Designing a nanobody against an FHA domain protein, round by round

The target is an FHA domain-containing protein from Planctomycetia, and the sequence used here may be just one domain of it. FHA domains are best known for recognising phosphothreonine in other proteins.

Target: MLAKLIPLNDGPAITITRDVTVVGRKKGLCDLFIDHPSVSKLHCIVARTDGLLFIRDLGSTNGTKVNGQRVLRGAILPGDELAFAKVKYKVFLGPDDPSPRPEEIDHDERTECNLPATPPPDSGEFYFIEDDDD

The site is mostly strand. V20, V22, I45, A47, F54 and I55 give it a greasy surface, T49 adds a small polar group, and R48, R56 and R73 bring positive charge. Loop residues D19, L42, D50 and L58 lie around it.

The binder is a nanobody, a single antibody domain that grips with three loops, CDR1 to CDR3. Residues in both chains are numbered sequentially along the sequence shown.

Starting nanobody: QVQLVESGGRLVQTGGSLRLSCAASGDTKLILIDGWFRQAPGKEREFVAAINDFFEKTYYADSVAGRFTISRDNAKNTVALQMNSLKPEDTAIYYCAASLGLDYRGEYDYWGQGTQVTVSS

Backbone model:
């Protein structure tokens, strides 16, 4: 299974290669480091098993959302939107053939921006800045 | 870092029961699997039981299946091993262990110091 998190904003796509990936803002504690103030030091665990991704929120301040809905744990399907607080990704799950074709079907450089879809509107919710002081 | 401390090991008679406890402290949110292992004198350490809290599954060695029960109390960060119908061959030092991975058969990252269980004939 090839699993990628494709940012809806600027940034590189992230390939999930570990069976267990700890997500958060604290380097020494996390396998996926997200340098954003709204993300908790230990935010979420992402697990790979049986061709799917599963998540468990670690009691994060601003929550983990799947398709705009706050969740504590659950399976992630191909094409879902996964958010760690304000940081949003489109989930790609596909076969283990990572041999990309460099030729695009649409013969232009229209890939100059993989602009995220319009970010889901904040539904009037506020995000707290995660305090990383002791 | 995670620290594990076992308690509850003592001398019991054959056919008796005993409950072991393992208290975890530190970064315990990262623990996905808790396990119990045992080592009898002159033998290799062997697997006894494990609980995968992420998928809510339990696992037992064949030699203890049906007699031992592993459980976890997430509010207290403790893992227990209820041991019933004890036999002399259950005599060993029992260790609790914690893993950051998903496979109970994989390596365990943290270990307690052990508690002695002795089952008399």

In the starting model, CDR1 lays L30 against target V22 and L42, and L32 against target V20. K29 bonds to target R56 through its backbone and to the backbone of target L58 through its side chain, which also rests on L58. In CDR2, F54 covers target I45, A47, F54, I55 and R56, while F55 touches target T49 and F54. D53 forms a salt bridge with target R56, and E56 with target R73. CDR3 adds L102, against target V20 and A47.

All of these structures and outcomes are computed; none comes from a laboratory measurement. Each round makes one or more replacements in the template, the best-ranked design so far.

Round 1 is L102F, in CDR3. Predicted binding is strongly reduced, and the template stays as it was. L102 sits against target V20 and A47; with phenylalanine there, the model finds no placement it can trust. A plausible reason is size, since the aromatic ring is bulkier than leucine.

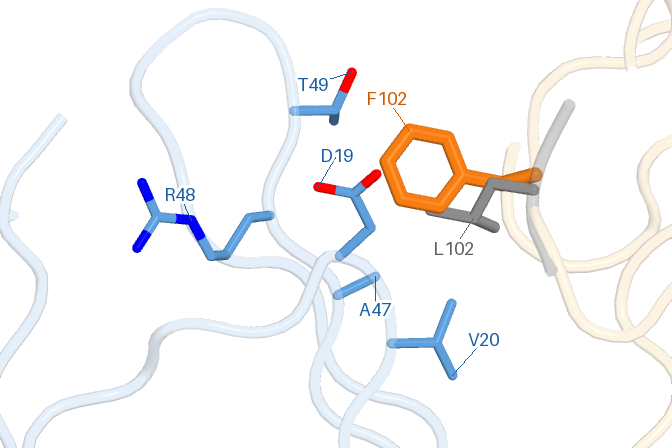
L102F, with the old side chain in gray, the new one in orange and target residues including V20, A47 and T49 in blue. These views use one predicted model apiece and draw its polar contacts as dashes; some don't hold up in repeat predictions, and the text doesn't count them.

Round 2 combines F54Y/F55Y/L100N. It ranks far worse in the prediction, so the template is kept. The two phenylalanines cover much of the greasy surface around target A47 and F54, while L100 only skims target V20. No reliable pose remains to show the new contacts. All three replacements add polarity, which may suit this surface poorly, but the round cannot say which one matters most.

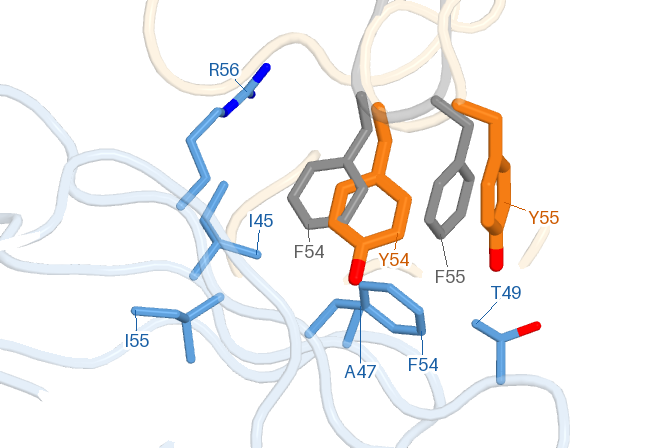
F54Y and F55Y laid onto the earlier design's pose, near target I45, A47, T49, F54, I55 and R56.

Round 3 is F55I, in CDR2. It is predicted to be neutral, and the template does not change. I55 still rests on target F54 but leaves T49. Elsewhere, L30 gains target I45, while D53 loses its salt bridge with target R56. Isoleucine is smaller but still greasy, which may be enough to hold the contact with F54.

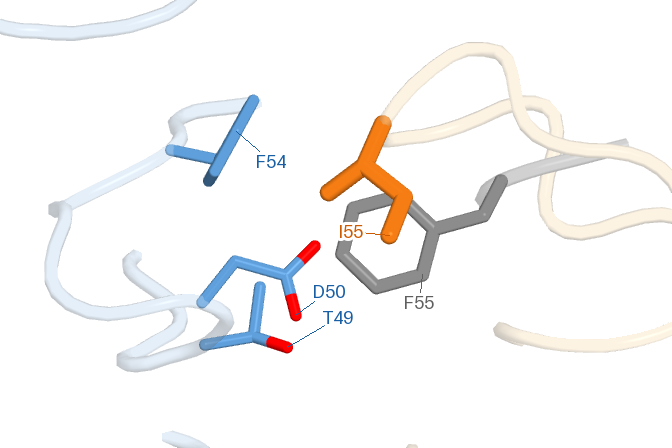
F55I beside target T49, D50 and F54.

Round 4 is F54V, also in CDR2. Predicted binding is about unchanged, and the template stands. Where F54 covered five target residues, V54 makes only slight contact with A47, F54, R56 and R73. The side-chain bond from K29 to the backbone of target L58 goes too. These losses would suggest a weaker design, so the contacts do not explain the level result.

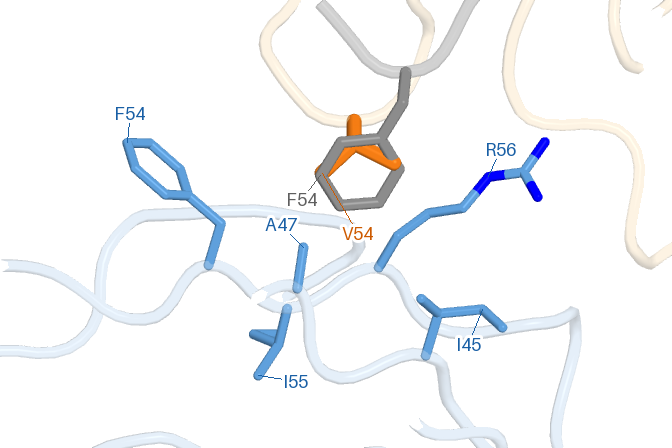
F54V near target I45, A47, F54, I55 and R56.

Round 5 is L100I, in CDR3. It comes out level with the template in the prediction and is not carried forward. Both side chains sit at the margin of the interface, grazing target V20. With so little contact there, a swap between two greasy residues of equal size probably has little to disturb.

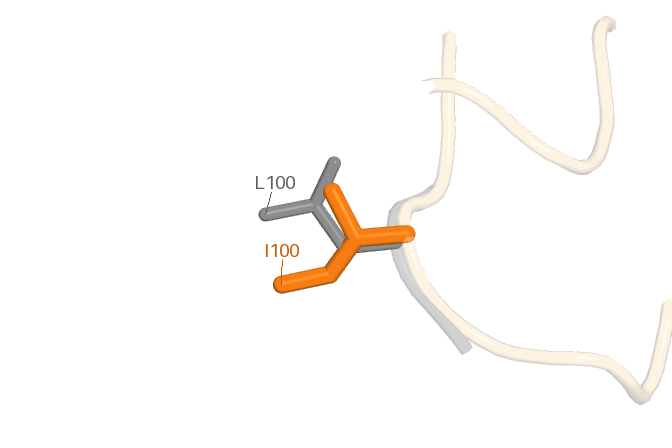
L100I, with no target residue close enough to be drawn.

Round 6 combines F54G/F55R/L100F. It is predicted to be strongly deleterious, and the template is retained. Glycine removes the side chain that covers target I45, A47, F54, I55 and R56, and arginine replaces the ring that touches target T49 and F54. The model gives no dependable pose. Losing greasy cover at the centre is a likely cost, though the three changes cannot be separated.

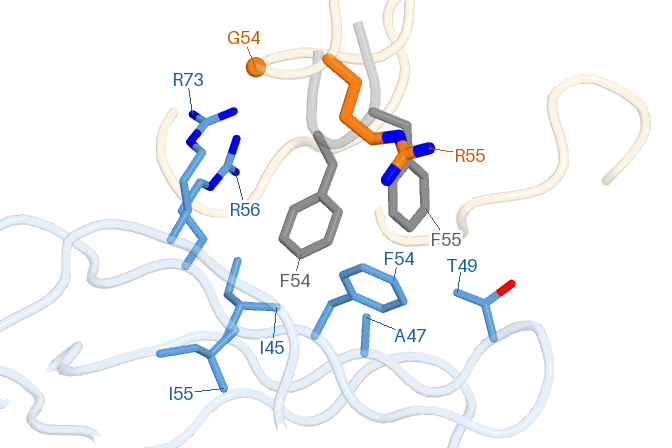
F54G and F55R laid onto the earlier design's pose, near target residues including A47, F54, R56 and R73.

Round 7 combines K29L/L32I/E56D. Predicted binding is improved, and all three replacements enter the template. L29 lies loosely near target L42, I45 and L58, without the bonds K29 made to R56 and L58. I32 keeps the contact with target V20, and D56 keeps the salt bridge with target R73. Leucine may suit its greasy neighbours better than a charged lysine, but the gain belongs to the set.

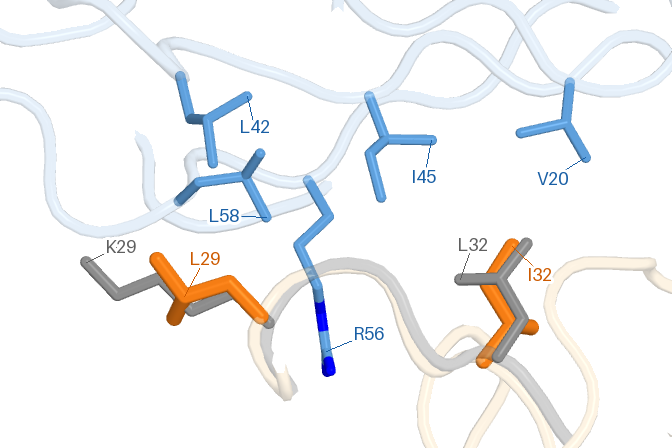
K29L and L32I near target V20, L42, I45, R56 and L58.

Round 8 is L30Y, in CDR1. It ranks far worse in the prediction, leaving the template as it was. L30 rests on target V22, and with tyrosine in its place the model no longer settles on a convincing pose. Tyrosine is both larger and more polar than leucine, and either property could be the problem.

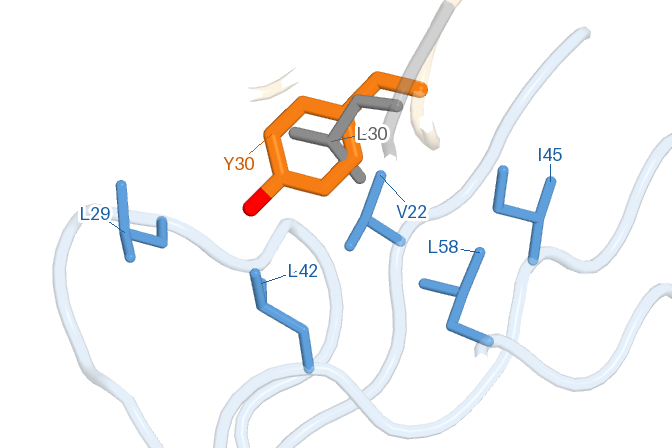
L30Y near target V22, L42, I45 and L58.

Round 9 is F54M. It comes out ahead in the prediction, and M54 joins the template. Methionine still covers target I45, A47, F54 and R56, giving up only I55. A greasy chain without a ring seems able to do most of the work of phenylalanine here.

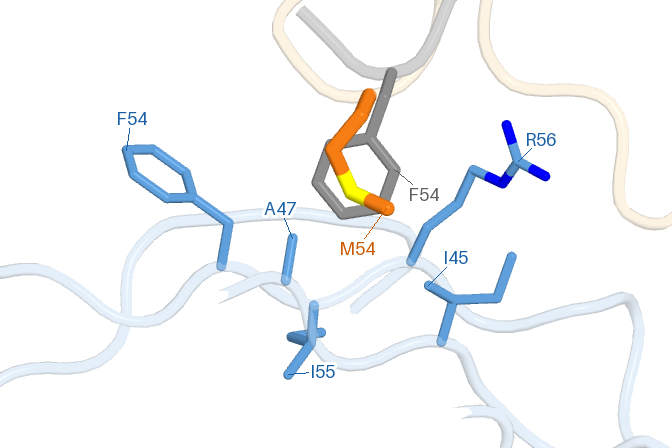
F54M near target I45, A47, F54, I55 and R56.

Round 10 combines L29K/I32L/M54I, the first two restoring starting residues. Predicted binding is reduced, and the template keeps L29, I32 and M54. In this comparison residue 29 bonds to target R56 through its backbone, with either side chain. L32 holds target V20 and adds I45, while I54 loses I45 but keeps A47, F54 and R56. Lysine also returns a positive charge close to an arginine, a possible cost that the round does not isolate.

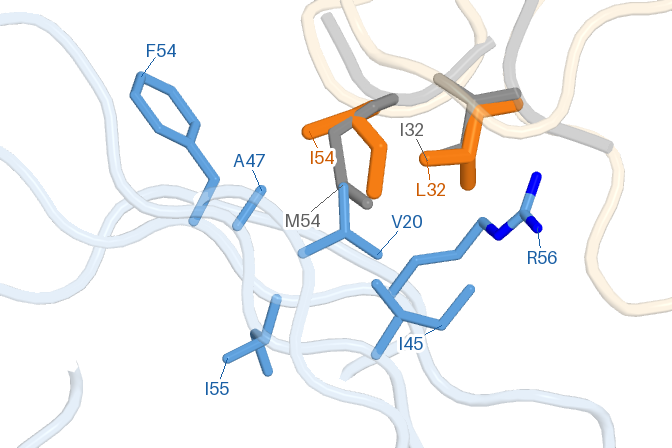
I32L and M54I near target residues including V20, I45, A47 and R56.

Round 11 combines I32L/M54I/D56E. It ranks worse in the prediction, and none of the three is kept. L32 still meets target V20, and I54 again drops I45. E56 holds the salt bridge with target R73 and lies against it as well. The whole nanobody also shifts on the target, so these mostly preserved contacts do not account for the drop.

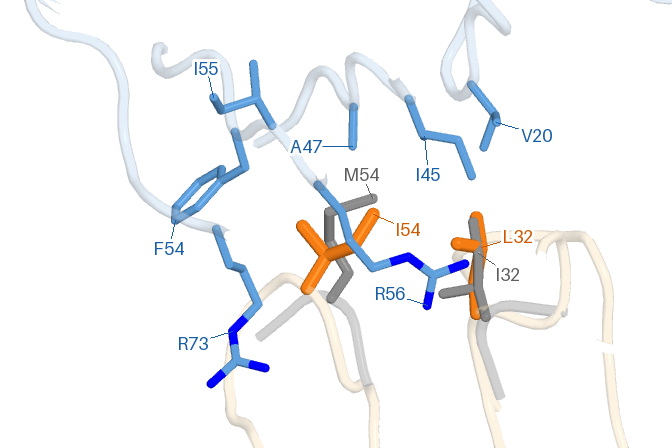
I32L and M54I near target residues including V20, I45, A47, R56 and R73.

Round 12 combines M54I/F55I/L100M. It is predicted to be beneficial, and all three replacements are carried forward. This time I54 keeps every contact M54 had: target I45, A47, F54 and R56. I55 stays on target F54 and leaves T49, while M100 only brushes V20, as L100 did. Compact greasy side chains appear to fit CDR2 well, although the improvement cannot be assigned to any one change.

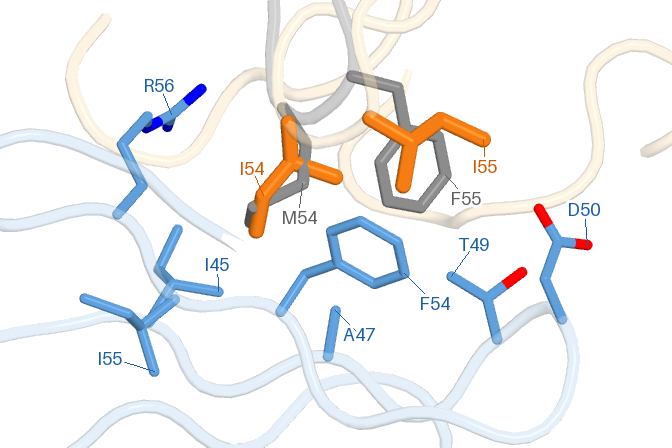
M54I and F55I near target residues including I45, A47, T49, F54 and R56.

Round 13 is L102I. Predicted binding is improved, and I102 enters the template. L102 touches target D19, V20 and A47; I102 keeps A47, leaves the other two and reaches T49. The two side chains match in size and greasiness, so the difference probably lies in their shape.

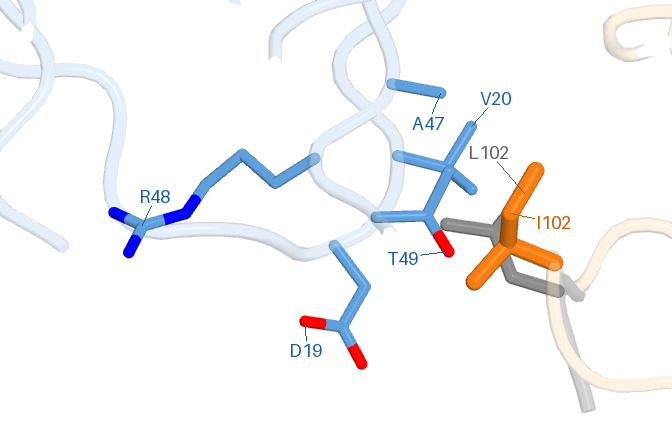
L102I near target D19, V20, A47, R48 and T49.

Round 14 combines I32L/I54Q/I55L. It comes out far behind in the prediction, and the template is unaltered. In the template, I32 meets target V20 and I45, I54 covers I45, A47, F54 and R56, and I55 rests on F54. None of this can be traced in the variant, which has no trustworthy pose. Polar glutamine may be a poor match for the greasy surface under residue 54, but it is not tested alone.

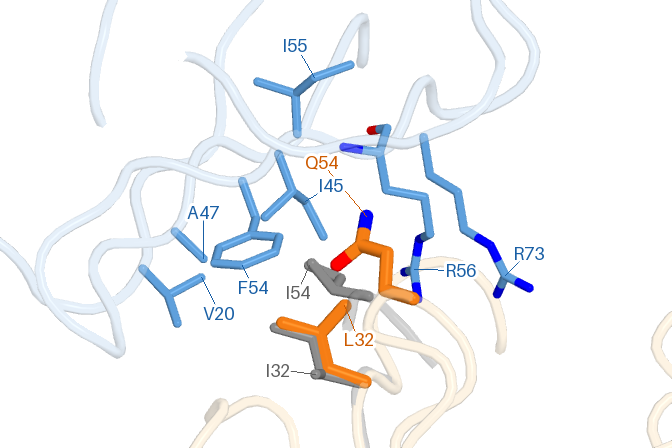
I32L and I54Q laid onto the earlier design's pose, near target residues including V20, I45, A47, F54 and R56.

Round 15 combines I31V/D56G/I102M. It is predicted to be strongly deleterious, and the template holds. I31 bonds to target R56 through its backbone, D56 forms a salt bridge with target R73, and I102 touches target A47 and T49. The variant's pose is too uncertain to read. Glycine has no charge to offer R73, which may contribute, but the effects of the three are entangled.

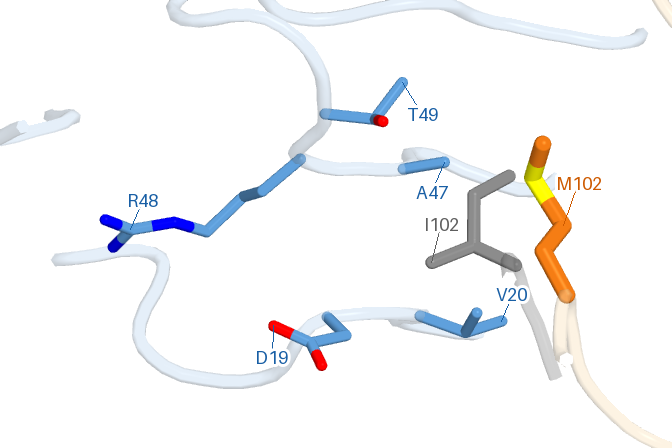
I102M laid onto the earlier design's pose, near target residues including V20, A47 and T49.

Round 16 combines I32L/D56G/I102F. Predicted binding is strongly reduced, and nothing is carried forward. The template's contacts from I32 to target V20 and I45, from D56 to R73, and from I102 to A47 and T49 can no longer be placed with confidence. Phenylalanine at 102 also ranks far worse alone in round 1, so its bulk may weigh here, but D56G could matter as much.

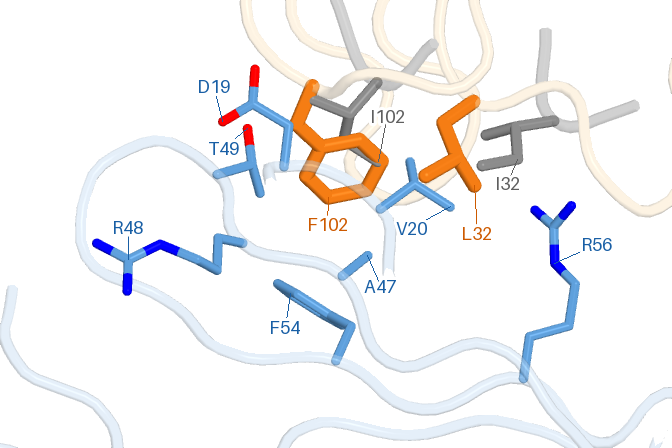
I32L and I102F near target residues including V20, A47, T49 and F54.

Round 17 is G101A, in CDR3. It ranks worse in the prediction, and the template keeps its glycine. Residue 101 grazes target V20 before and after, so the contacts offer no explanation. Alanine is less flexible than glycine, and that might hinder the loop.

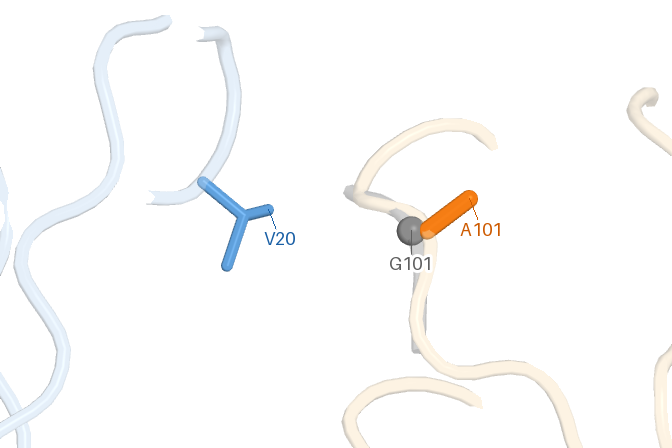
G101A beside target V20.

Round 18 is I55F, which restores the starting residue. It is predicted to be deleterious, and I55 stays in the template. F55 regains target T49 while holding F54, but I102 loses both its contacts, A47 and T49. The larger ring may take up room that I102 needs.

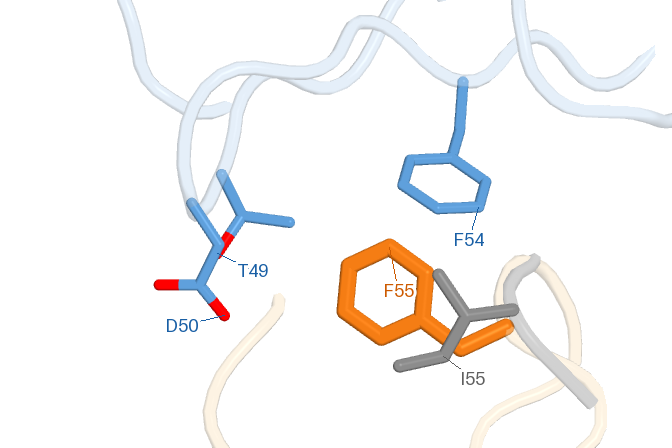
I55F beside target T49, D50 and F54.

The overall best is therefore the template set in round 13. It differs from the start by K29L/L32I/F54I/F55I/E56D/L100M/L102I and ranks far better than it in the prediction, with a confidently modelled interface.

Final nanobody: QVQLVESGGRLVQTGGSLRLSCAASGDTLLIIIDGWFRQAPGKEREFVAAINDIIDKTYYADSVAGRFTISRDNAKNTVALQMNSLKPEDTAIYYCAASMGIDYRGEYDYWGQGTQVTVSS

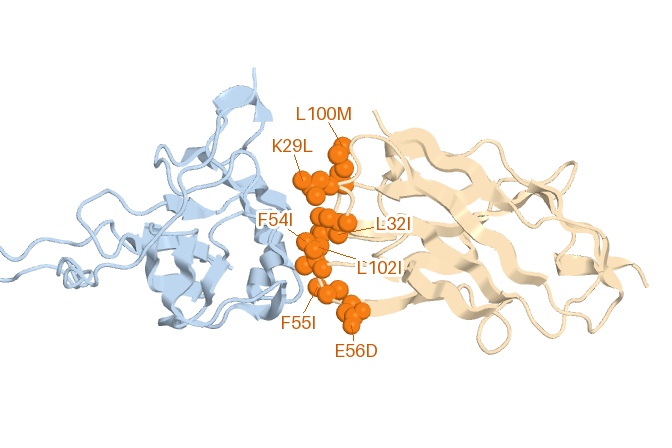
The whole final complex, with the target in pale blue, the nanobody in pale orange and the side chains that differ from the start as orange spheres.

What does this target want from a binder? The predictions favor a greasy core flanked by negative charge. At the centre is position 54, which covers target I45, A47, F54 and R56. Methionine outranks phenylalanine there, and isoleucine is part of the best design, though it also appears in two sets that rank worse. Tyrosine, glycine and glutamine occur only in sets that rank far worse.

Position 55 needs a greasy side chain on target F54. Isoleucine and phenylalanine rank level in the starting design, but isoleucine is favored once I102 is in place. At 102, isoleucine beats leucine and phenylalanine does badly; methionine fails only in company. In CDR1, L30 rests on target V22 and I45, and tyrosine is a poor substitute. Position 32 wants isoleucine or leucine against target V20, with isoleucine in the best design. Leucine at 29 is favored over lysine only as part of a set.

The charged contacts fall to D53, which bridges target R56 and R73 and is never replaced, and to D56, which bridges R73. Glutamate at 56 makes the same bridge, while glycine, which cannot, appears in two sets that rank far worse. The backbones of L29 and I31 also bond to target R56.

At the margin, position 100 accepts leucine or isoleucine equally, while G101 is best left alone. Overall, the predictions advise against large aromatic side chains at 30 and 102. More tentatively, they also advise against polar groups at 54 and against losing the acid at 56.